# A minibinder against the methionine-rich face of a TfoX/Sxy protein

This site on the TfoX/Sxy family protein from an Actinomycetes bacterium posed a mixed chemical problem. Flexible methionines and aromatic rings formed a greasy patch across strands and loops, bordered by lysines, arginines and exposed backbone. A binder had to cover the nonpolar surface while accommodating polar groups normally satisfied by water.

Nothing was measured in a lab: the structures were predicted, and each effect was judged by the model's score for the interface.

Target sequence: MTDEPEAYRRLVEALLASDPAVSEAQMMGMPSLKLGSKMFGGLTGGHLVLRIGRGRAGELIESGRAKPFDPSGRDRPMKDWAMFPEPDDDWLALAEEAKGQTL

Starting binder, a helical design of 92 residues: MKDEFEDFEFDPEEFIDFILHFMRQAFKKFDKKSKNKKEKKKFRKIYEKYYKKIEKLSKSNLKSARRIAKKLLERFVKEIKKVLKKFKKKNQ

The two are predicted to dock like this:
């Protein structure tokens, strides 16, 4: 049904199992993760995107661990978000960081 | 009919950026599928028109910006569908 990386499915299943306030939803066809009503992550184009805070996002981007998330494609990156283009075992830990910064 | 997008809480600027994202993804999908040069030109013209309108909202703190951006996305989709209907008739 979906072209989701296995790493994303593992991350989602772990979060749902460990935190009842986390839910999975679709935002206009985009797989998304919410804590309550607040989106903190999702998957677009096979890439994980996380709302991880502009300080942490900047660190991850500067170190090369993440790329800017530029949803318009016109050099307008979302400052509180980071994009992770390649599936990685640390996606769950990163998603936990994003969840922890979400009200 | 029901918009899942409205059930999410966003910072105001993030809402606009996600609207632009979905419009860009829709444009890319239709442009890639089209084999008609005139159709592609119309898609791009419509896309650029609505991108500019929505981009202006990202620079404002208007409480109504979410509602206006959603209406503009709806109009964008409507205009795209009109072009699709026009060129579909020519192929029948």
């Amino acid at each position: 049904m979906t072209d989701e990386p296995e790493a994303y499915r593992r991350l989602v299943e772990a979060l749902l199992a460990s935190d009842p306030a986390v839910s999975e939803a679709q935002m206009m066809g985009m797989p998304s993760l919410k804590l309550g009503s607040k989106m903190f992550g999702g998957l677009t184009g096979g890439h994980l995107v996380l709302r991880i805070g502009r300080g942490r996002a900047g660190e991850l981007i500067e170190s090369g661990r993440a790329k800017p998330f530029d949803p318009s494609g016109r050099d307008r990156p979302m400052k509180d978000w980071a994009m992770f283009p390649e599936p990685d075992d640390d996606w769950l830990a990163l998603a936990e960081e994003a969840k922890g910064q979400t009200l | 009919m029901k918009d899942e997008f409205e059930d999410f809480e966003f910072d105001p600027e993030e809402f606009i950026d996600f609207i632009l994202h979905f419009m860009r993804q829709a444009f890319k999908k239709f442009d890639k599928k089209s084999k008609n040069k005139k159709e592609k030109k119309k898609f791009r013209k419509i896309y650029e028109k609505y991108y500019k309108k929505i981009e202006k909202l990202s620079k404002s703190n208007l409480k109504s910006a979410r509602r206006i951006a959603k209406k503009l996305l709806e109009r964008f989709v409507k205009e795209i569908k009109k072009v699709l209907k026009k060129f579909k008739k020519k192929n029948q």

Target residues are marked as such below, and all others belong to the binder. Each variant was made from, and compared with, the current lead, initially the starting design.

## Helix 2 and its neighbors on the target's strands

L20N with R24N, both in helix 2, ranked about level with the starting design and was not kept. N20 still lay against target S72, while N24 only grazed the loop where arginine had met target S72 and G73. The original side chains therefore seemed dispensable here.

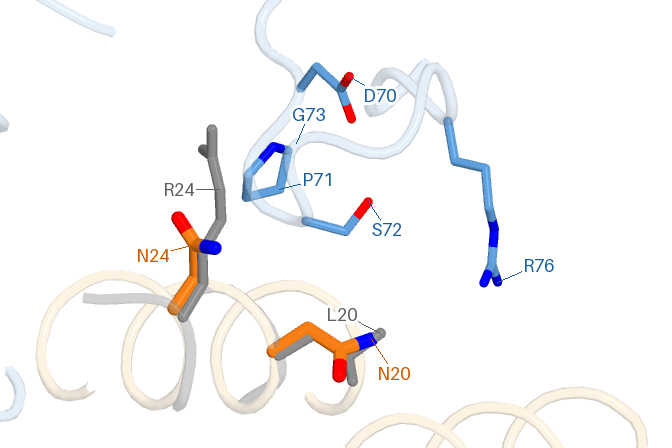
L20N and R24N beside target D70, P71, S72, G73 and R76, with old side chains gray, new ones orange and target residues blue. Each close-up shows one of several predicted models, with close polar atoms joined by dashes; the text follows the consensus of the predictions, so the two can differ.

E14A with R24K came out far behind in the prediction. E14, in helix 2, had formed a salt bridge with target R51 and a hydrogen bond to target W81, neither possible for alanine. That loss was a plausible cause, but the variant could not be placed reliably, and the two changes were not separated.

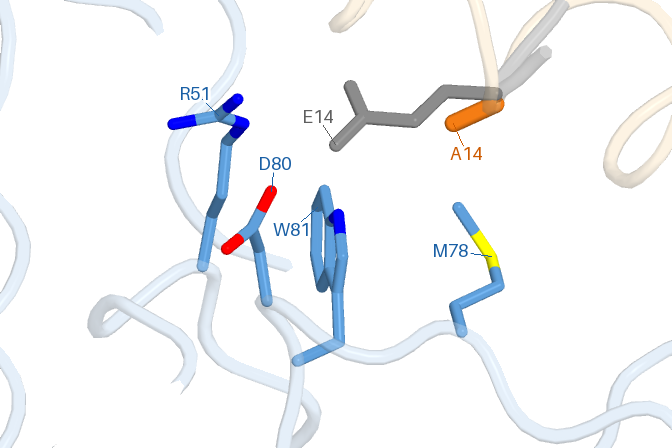
E14A, laid onto the earlier design's pose, near target R51, M78, D80 and W81.

Pairing E14R with E48D was computed to be unfavorable. The first change reversed a charge facing target R51, and the second shortened a helix 3 side chain that had paired with target R74. Either might have cost a salt bridge, though the modelled arrangement was too uncertain to tell.

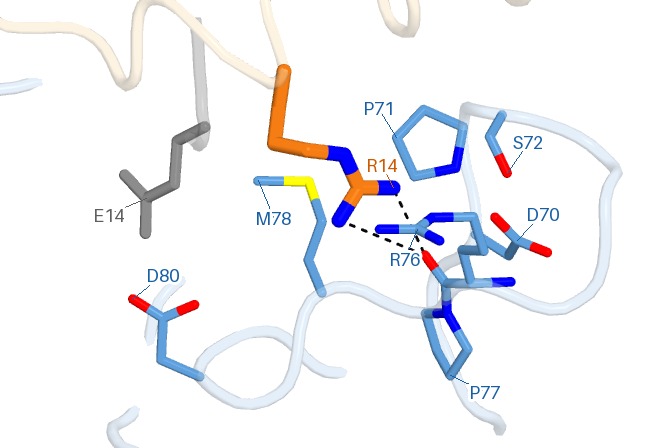
E14R with target D70, P71, S72, R76, P77, M78 and D80.

F18M with E55K ranked worse. F18 had reached from helix 2 into target M27, M30, M39, F69, M78 and W81, a cluster that methionine may fill less well than a rigid ring. E55K also put a positive charge in helix 3 near target R76. Without a dependable structure, both explanations stayed tentative.

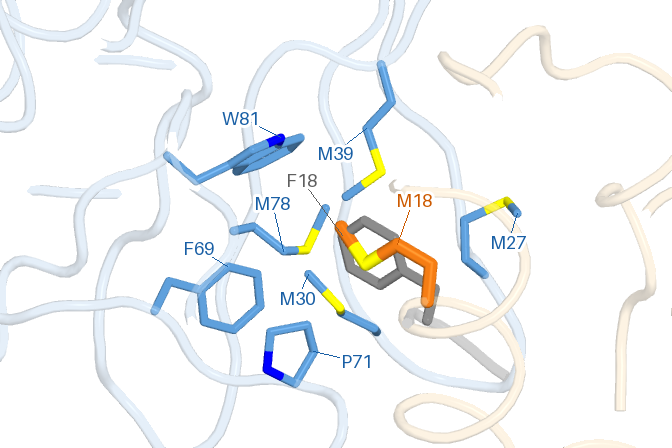
F18M among target M27, M30, M39, F69, P71, M78 and W81.

F5L in helix 1 with L73F in helix 4 made no clear difference by the score, and the current lead stood. Leucine preserved the packing against target M27 and M28, suggesting that position 5 did not need a ring. F73 made fuller contact with target M28, with no net benefit for the pair.

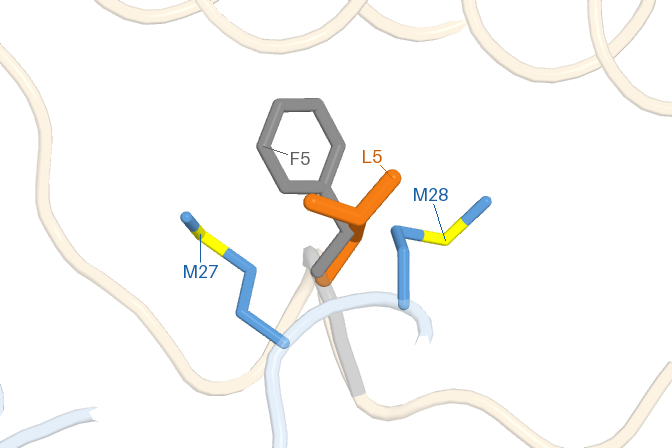
F5L beside target M27 and M28.

E14R alone was inferior by the score. No trustworthy pose emerged, but this change was enough to do harm without E48D, probably because arginine would repel target R51 where glutamate had attracted it.

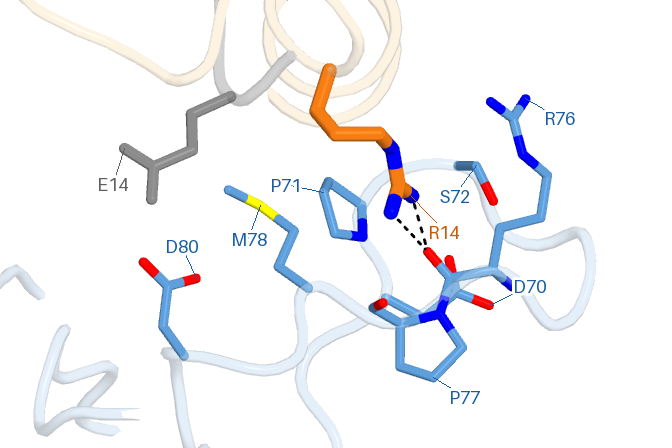
The single change E14R with target D70, P71, S72, R76, P77, M78 and D80.

## The target's P71 loop and S37 edge

D17Y in helix 2 with S58L in helix 3 came out ahead in the prediction and became the current lead. D17 had formed a salt bridge with target R76. Tyrosine instead hydrogen-bonded to that residue's backbone and spread over target P71, S72, R76 and M78, while L58 lost serine's hydrogen bond to target R76. Broader coverage by the ring was a likely explanation, although neither change was isolated.

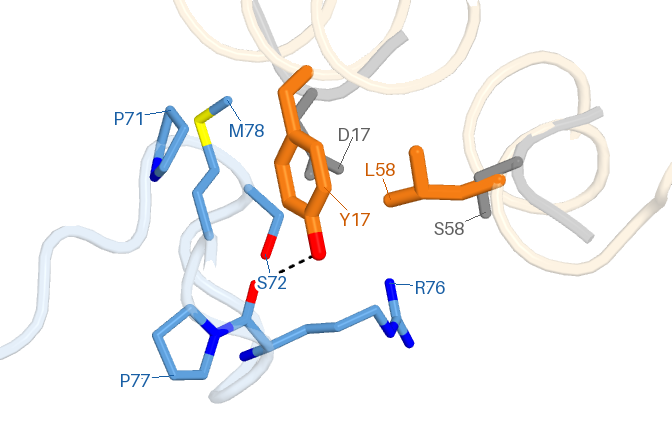
D17Y and S58L near target P71, S72, R76, P77 and M78.

E9D with Y51L ranked better, and both were carried forward. In the loop before helix 2, D9 kept the backbone pairing with target S37 and added a backbone hydrogen bond to target K38. In helix 3, L51 stayed against target R74 but gave up tyrosine's bond to the target S72 backbone. Salt bridges also appeared from D11 to target R51 and from E14 to target K38, so the gain may have come from a subtle reseating.

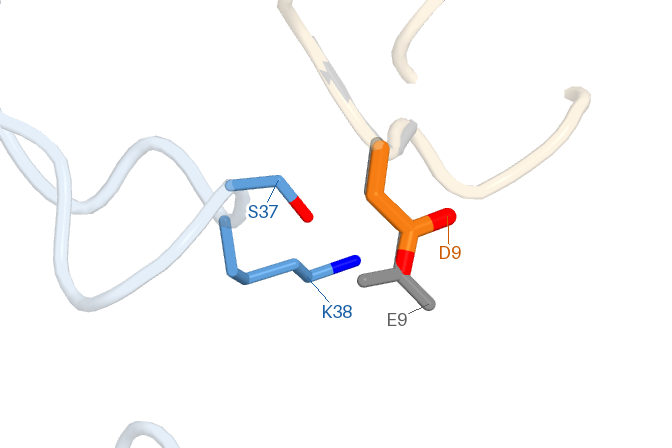
E9D beside target S37 and K38.

E4F with D9E was roughly tied with the current lead and was set aside. In helix 1, F4 replaced a hydrogen bond to the target M28 backbone with nonpolar contact. E9 retained the backbone pairing with target S37, which suggested that either acidic side chain could serve there.

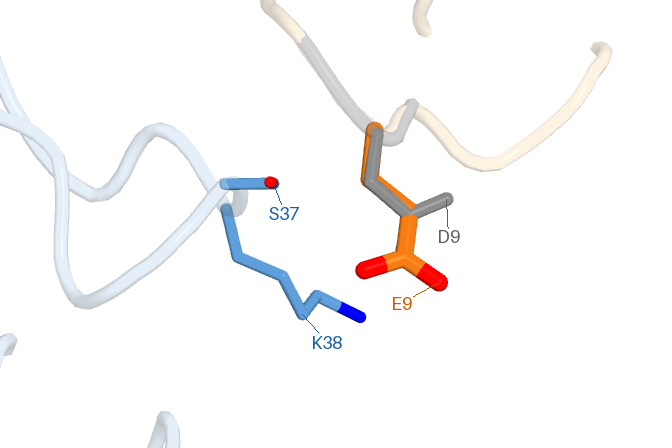
D9E beside target S37 and K38.

The combination of F8Y and R24Q was computed to be unfavorable. The loop residue F8 had rested on target Q26, M27, S32, K34 and M39. Tyrosine packed less widely but hydrogen-bonded to target S32 and the target M27 backbone, while Q24 exchanged contact with target S72 for a bond to the target P71 backbone. The new bonds may not have repaid the cost of shedding water, but neither change could be blamed alone.

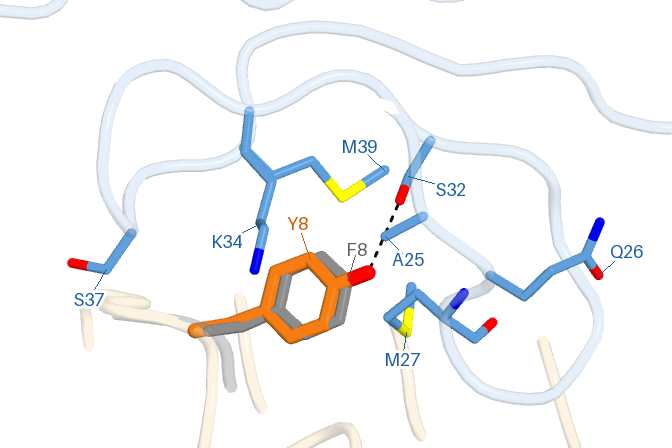
F8Y among target A25, Q26, M27, S32, K34, S37 and M39.

## Along helix 2

I19F ranked far worse. Isoleucine had only brushed target M28, and phenylalanine found no consistent partner, so direct contacts did not explain the drop. E14 lost its packing against target R51, as did R24 against target S72, hinting that the bulkier residue disturbed how the helix sat.

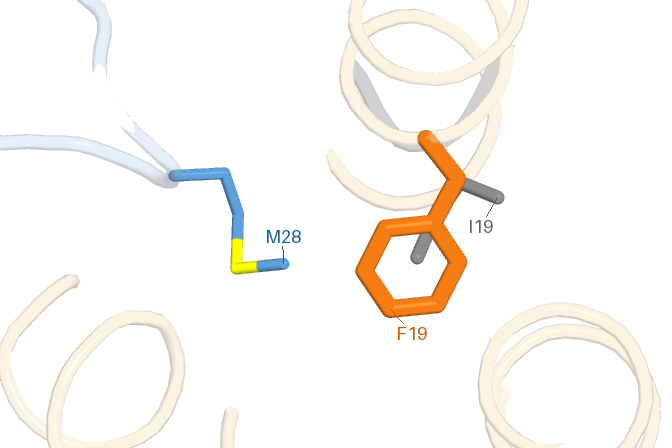
I19F near target M28.

By itself, E14A was far inferior by the score. Glutamate had bridged target K38 and R51 and accepted a hydrogen bond from target W81, whereas alanine scarcely reached target M78. D9 and D11 also lost their bonds to target K38. Taken with E14R, this suggested that the carboxylate anchored a wider polar network.

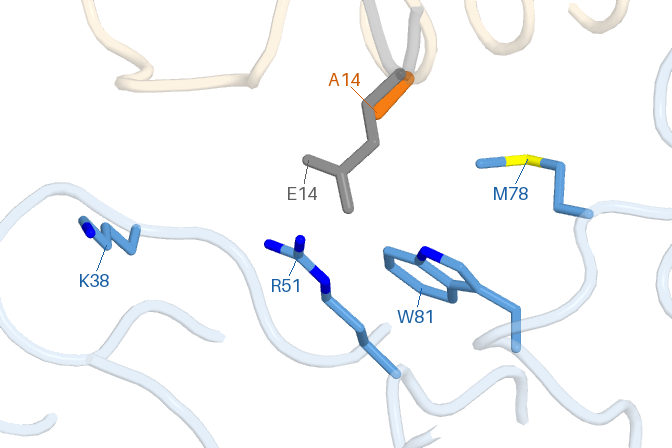
E14A with target K38, R51, M78 and W81.

Y17E came out behind in the prediction. Glutamate still touched target M78 but lost the contact with target P71 and the hydrogen bond to the target R76 backbone. Aromatic rings stack well on proline, and this loop appeared to prefer tyrosine to an acid despite its arginines.

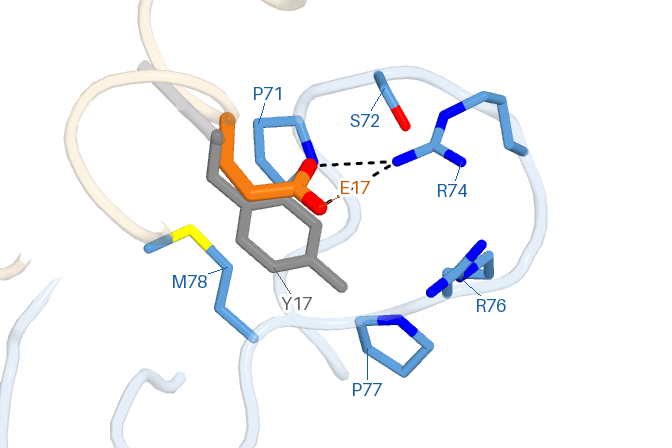
Y17E beside target P71, S72, R74, R76, P77 and M78.

L20H with Y47Q was computed to be strongly unfavorable. H20 kept contact with target S72 but not target P71, and Q47 in helix 3 lost a glancing touch on target S72. These small losses hardly accounted for the result. Since position 20 had tolerated asparagine, a poor histidine fit or disrupted packing within the binder seemed more plausible than polarity alone.

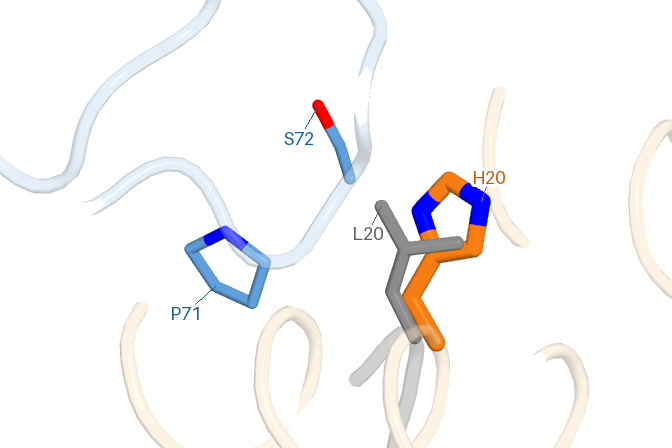
L20H beside target P71 and S72.

## The methionine patch and its rim

F8E with L73F left the ranking essentially unchanged and was not adopted. E8 surrendered the ring's packing and made a backbone hydrogen bond to target K38. Meanwhile F73 settled against target M28, and M1 moved onto target E24, A25 and Q26. These contacts may have compensated, or F8 may have mattered less than its footprint implied.

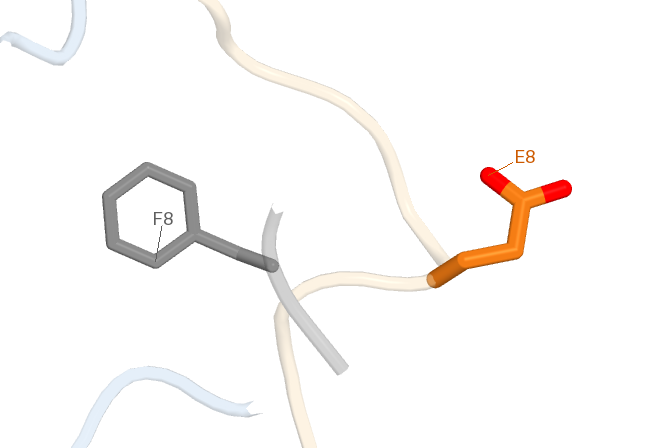
F8E, with the old binder laid onto the new pose and no target residue close enough to draw.

Y17M with F18Y fell far behind in the prediction. M17 took over much of the pocket that F18 had filled, including target F69, M78 and W81, while Y18 shifted to hydrogen-bond with target S32. A hydroxyl poorly suited to that nonpolar pocket could have driven the rearrangement, though losing Y17 may also have contributed.

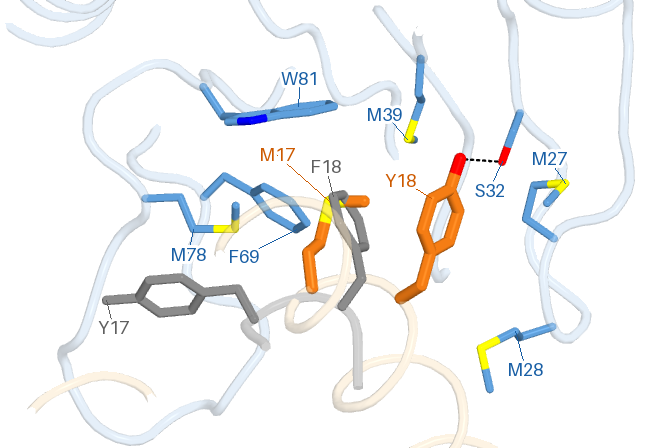
Y17M and F18Y among target M27, M28, S32, M39, F69, M78 and W81.

D11I with F22D ranked worse. In the loop, isoleucine lost the salt bridges from D11 to target K38 and R51. In helix 2, aspartate replaced a ring against the nonpolar target M28. Both looked like chemical mismatches, and their shares of the effect were unresolved.

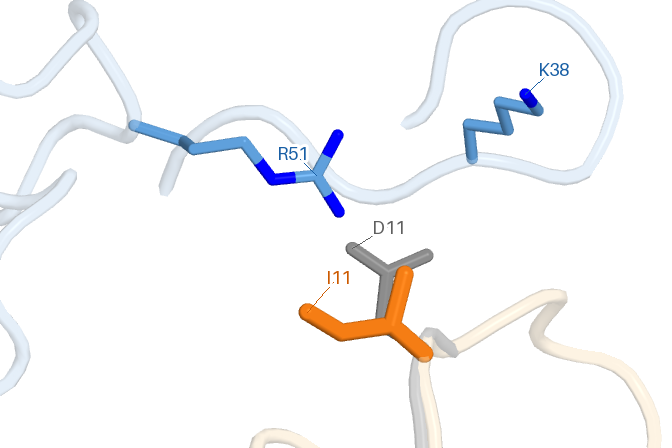
D11I near target K38 and R51.

E55M was superior by the score and became the current lead. This helix 3 position traded a salt bridge with target R74 for packing against target S72, while staying against target R76. H21 also gained contact with target M30. An exposed salt bridge is often worth little in water, so a flexible nonpolar side chain may have suited this loop better.

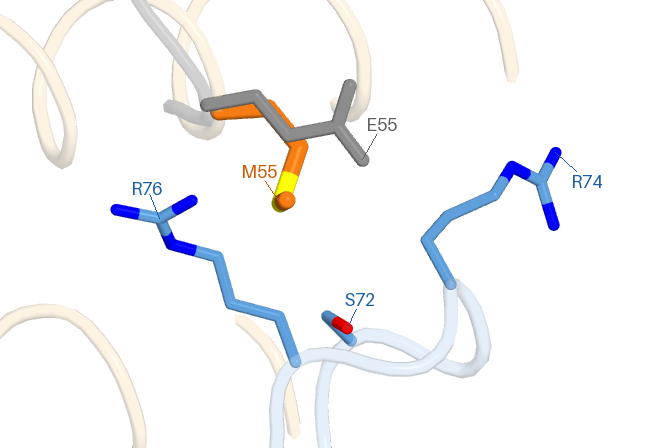
E55M beside target S72, R74 and R76.

H21F, in helix 2, was computed to be unfavorable and was dropped. Phenylalanine still met target M30, T44 and P71, but lost histidine's hydrogen bond to target T44 and its contact with target F69. Neighboring F18 and L20 also lost some packing, suggesting that the smaller, polar ring fitted better.

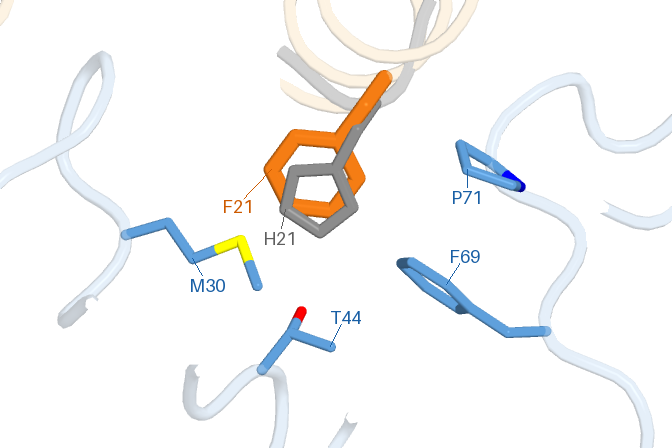
H21F among target M30, T44, F69 and P71.

## The interface as a whole

The best design overall carried E9D, D17Y, Y51L, E55M and S58L. It ranked far better than the start, and its interface was predicted with confidence.

Final sequence: MKDEFEDFDFDPEEFIYFILHFMRQAFKKFDKKSKNKKEKKKFRKIYEKYLKKIMKLLKSNLKSARRIAKKLLERFVKEIKKVLKKFKKKNQ

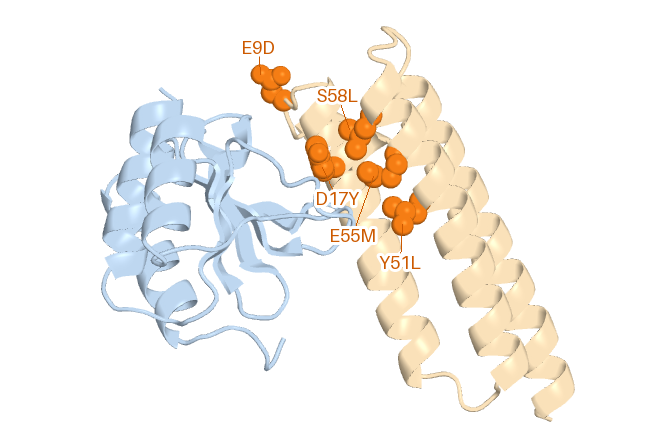
The whole final complex, with the target pale blue, the binder pale orange and side chains that differ from the start as orange spheres.

The predictions favored an interface carried by helix 2. Single changes supported a glutamate at position 14 facing target K38, R51 and W81, a tyrosine at 17 over target P71 and M78, and a hydrogen-bonding histidine at 21 beside target T44. They also favored methionine over glutamate at 55, against target S72 and R76. Paired changes pointed less firmly to phenylalanine at 18 in the nonpolar pocket, an acid at 11, and hydrophobic residues at 22 and 51. Position 9 seemed to act mainly through its backbone, and positions 5, 20 and 24 accepted some substitutions.

The predictions argued against removing or reversing the charge at 14, placing an acid at 17, or putting phenylalanine at 19 or 21. Variants that added a hydroxyl to F8 or F18 also fared worse despite new hydrogen bonds. Overall, the modelled site favored negative charge at target K38 and R51, nonpolar cover on the methionine patch, and close packing over added salt bridges along the target's P71 loop.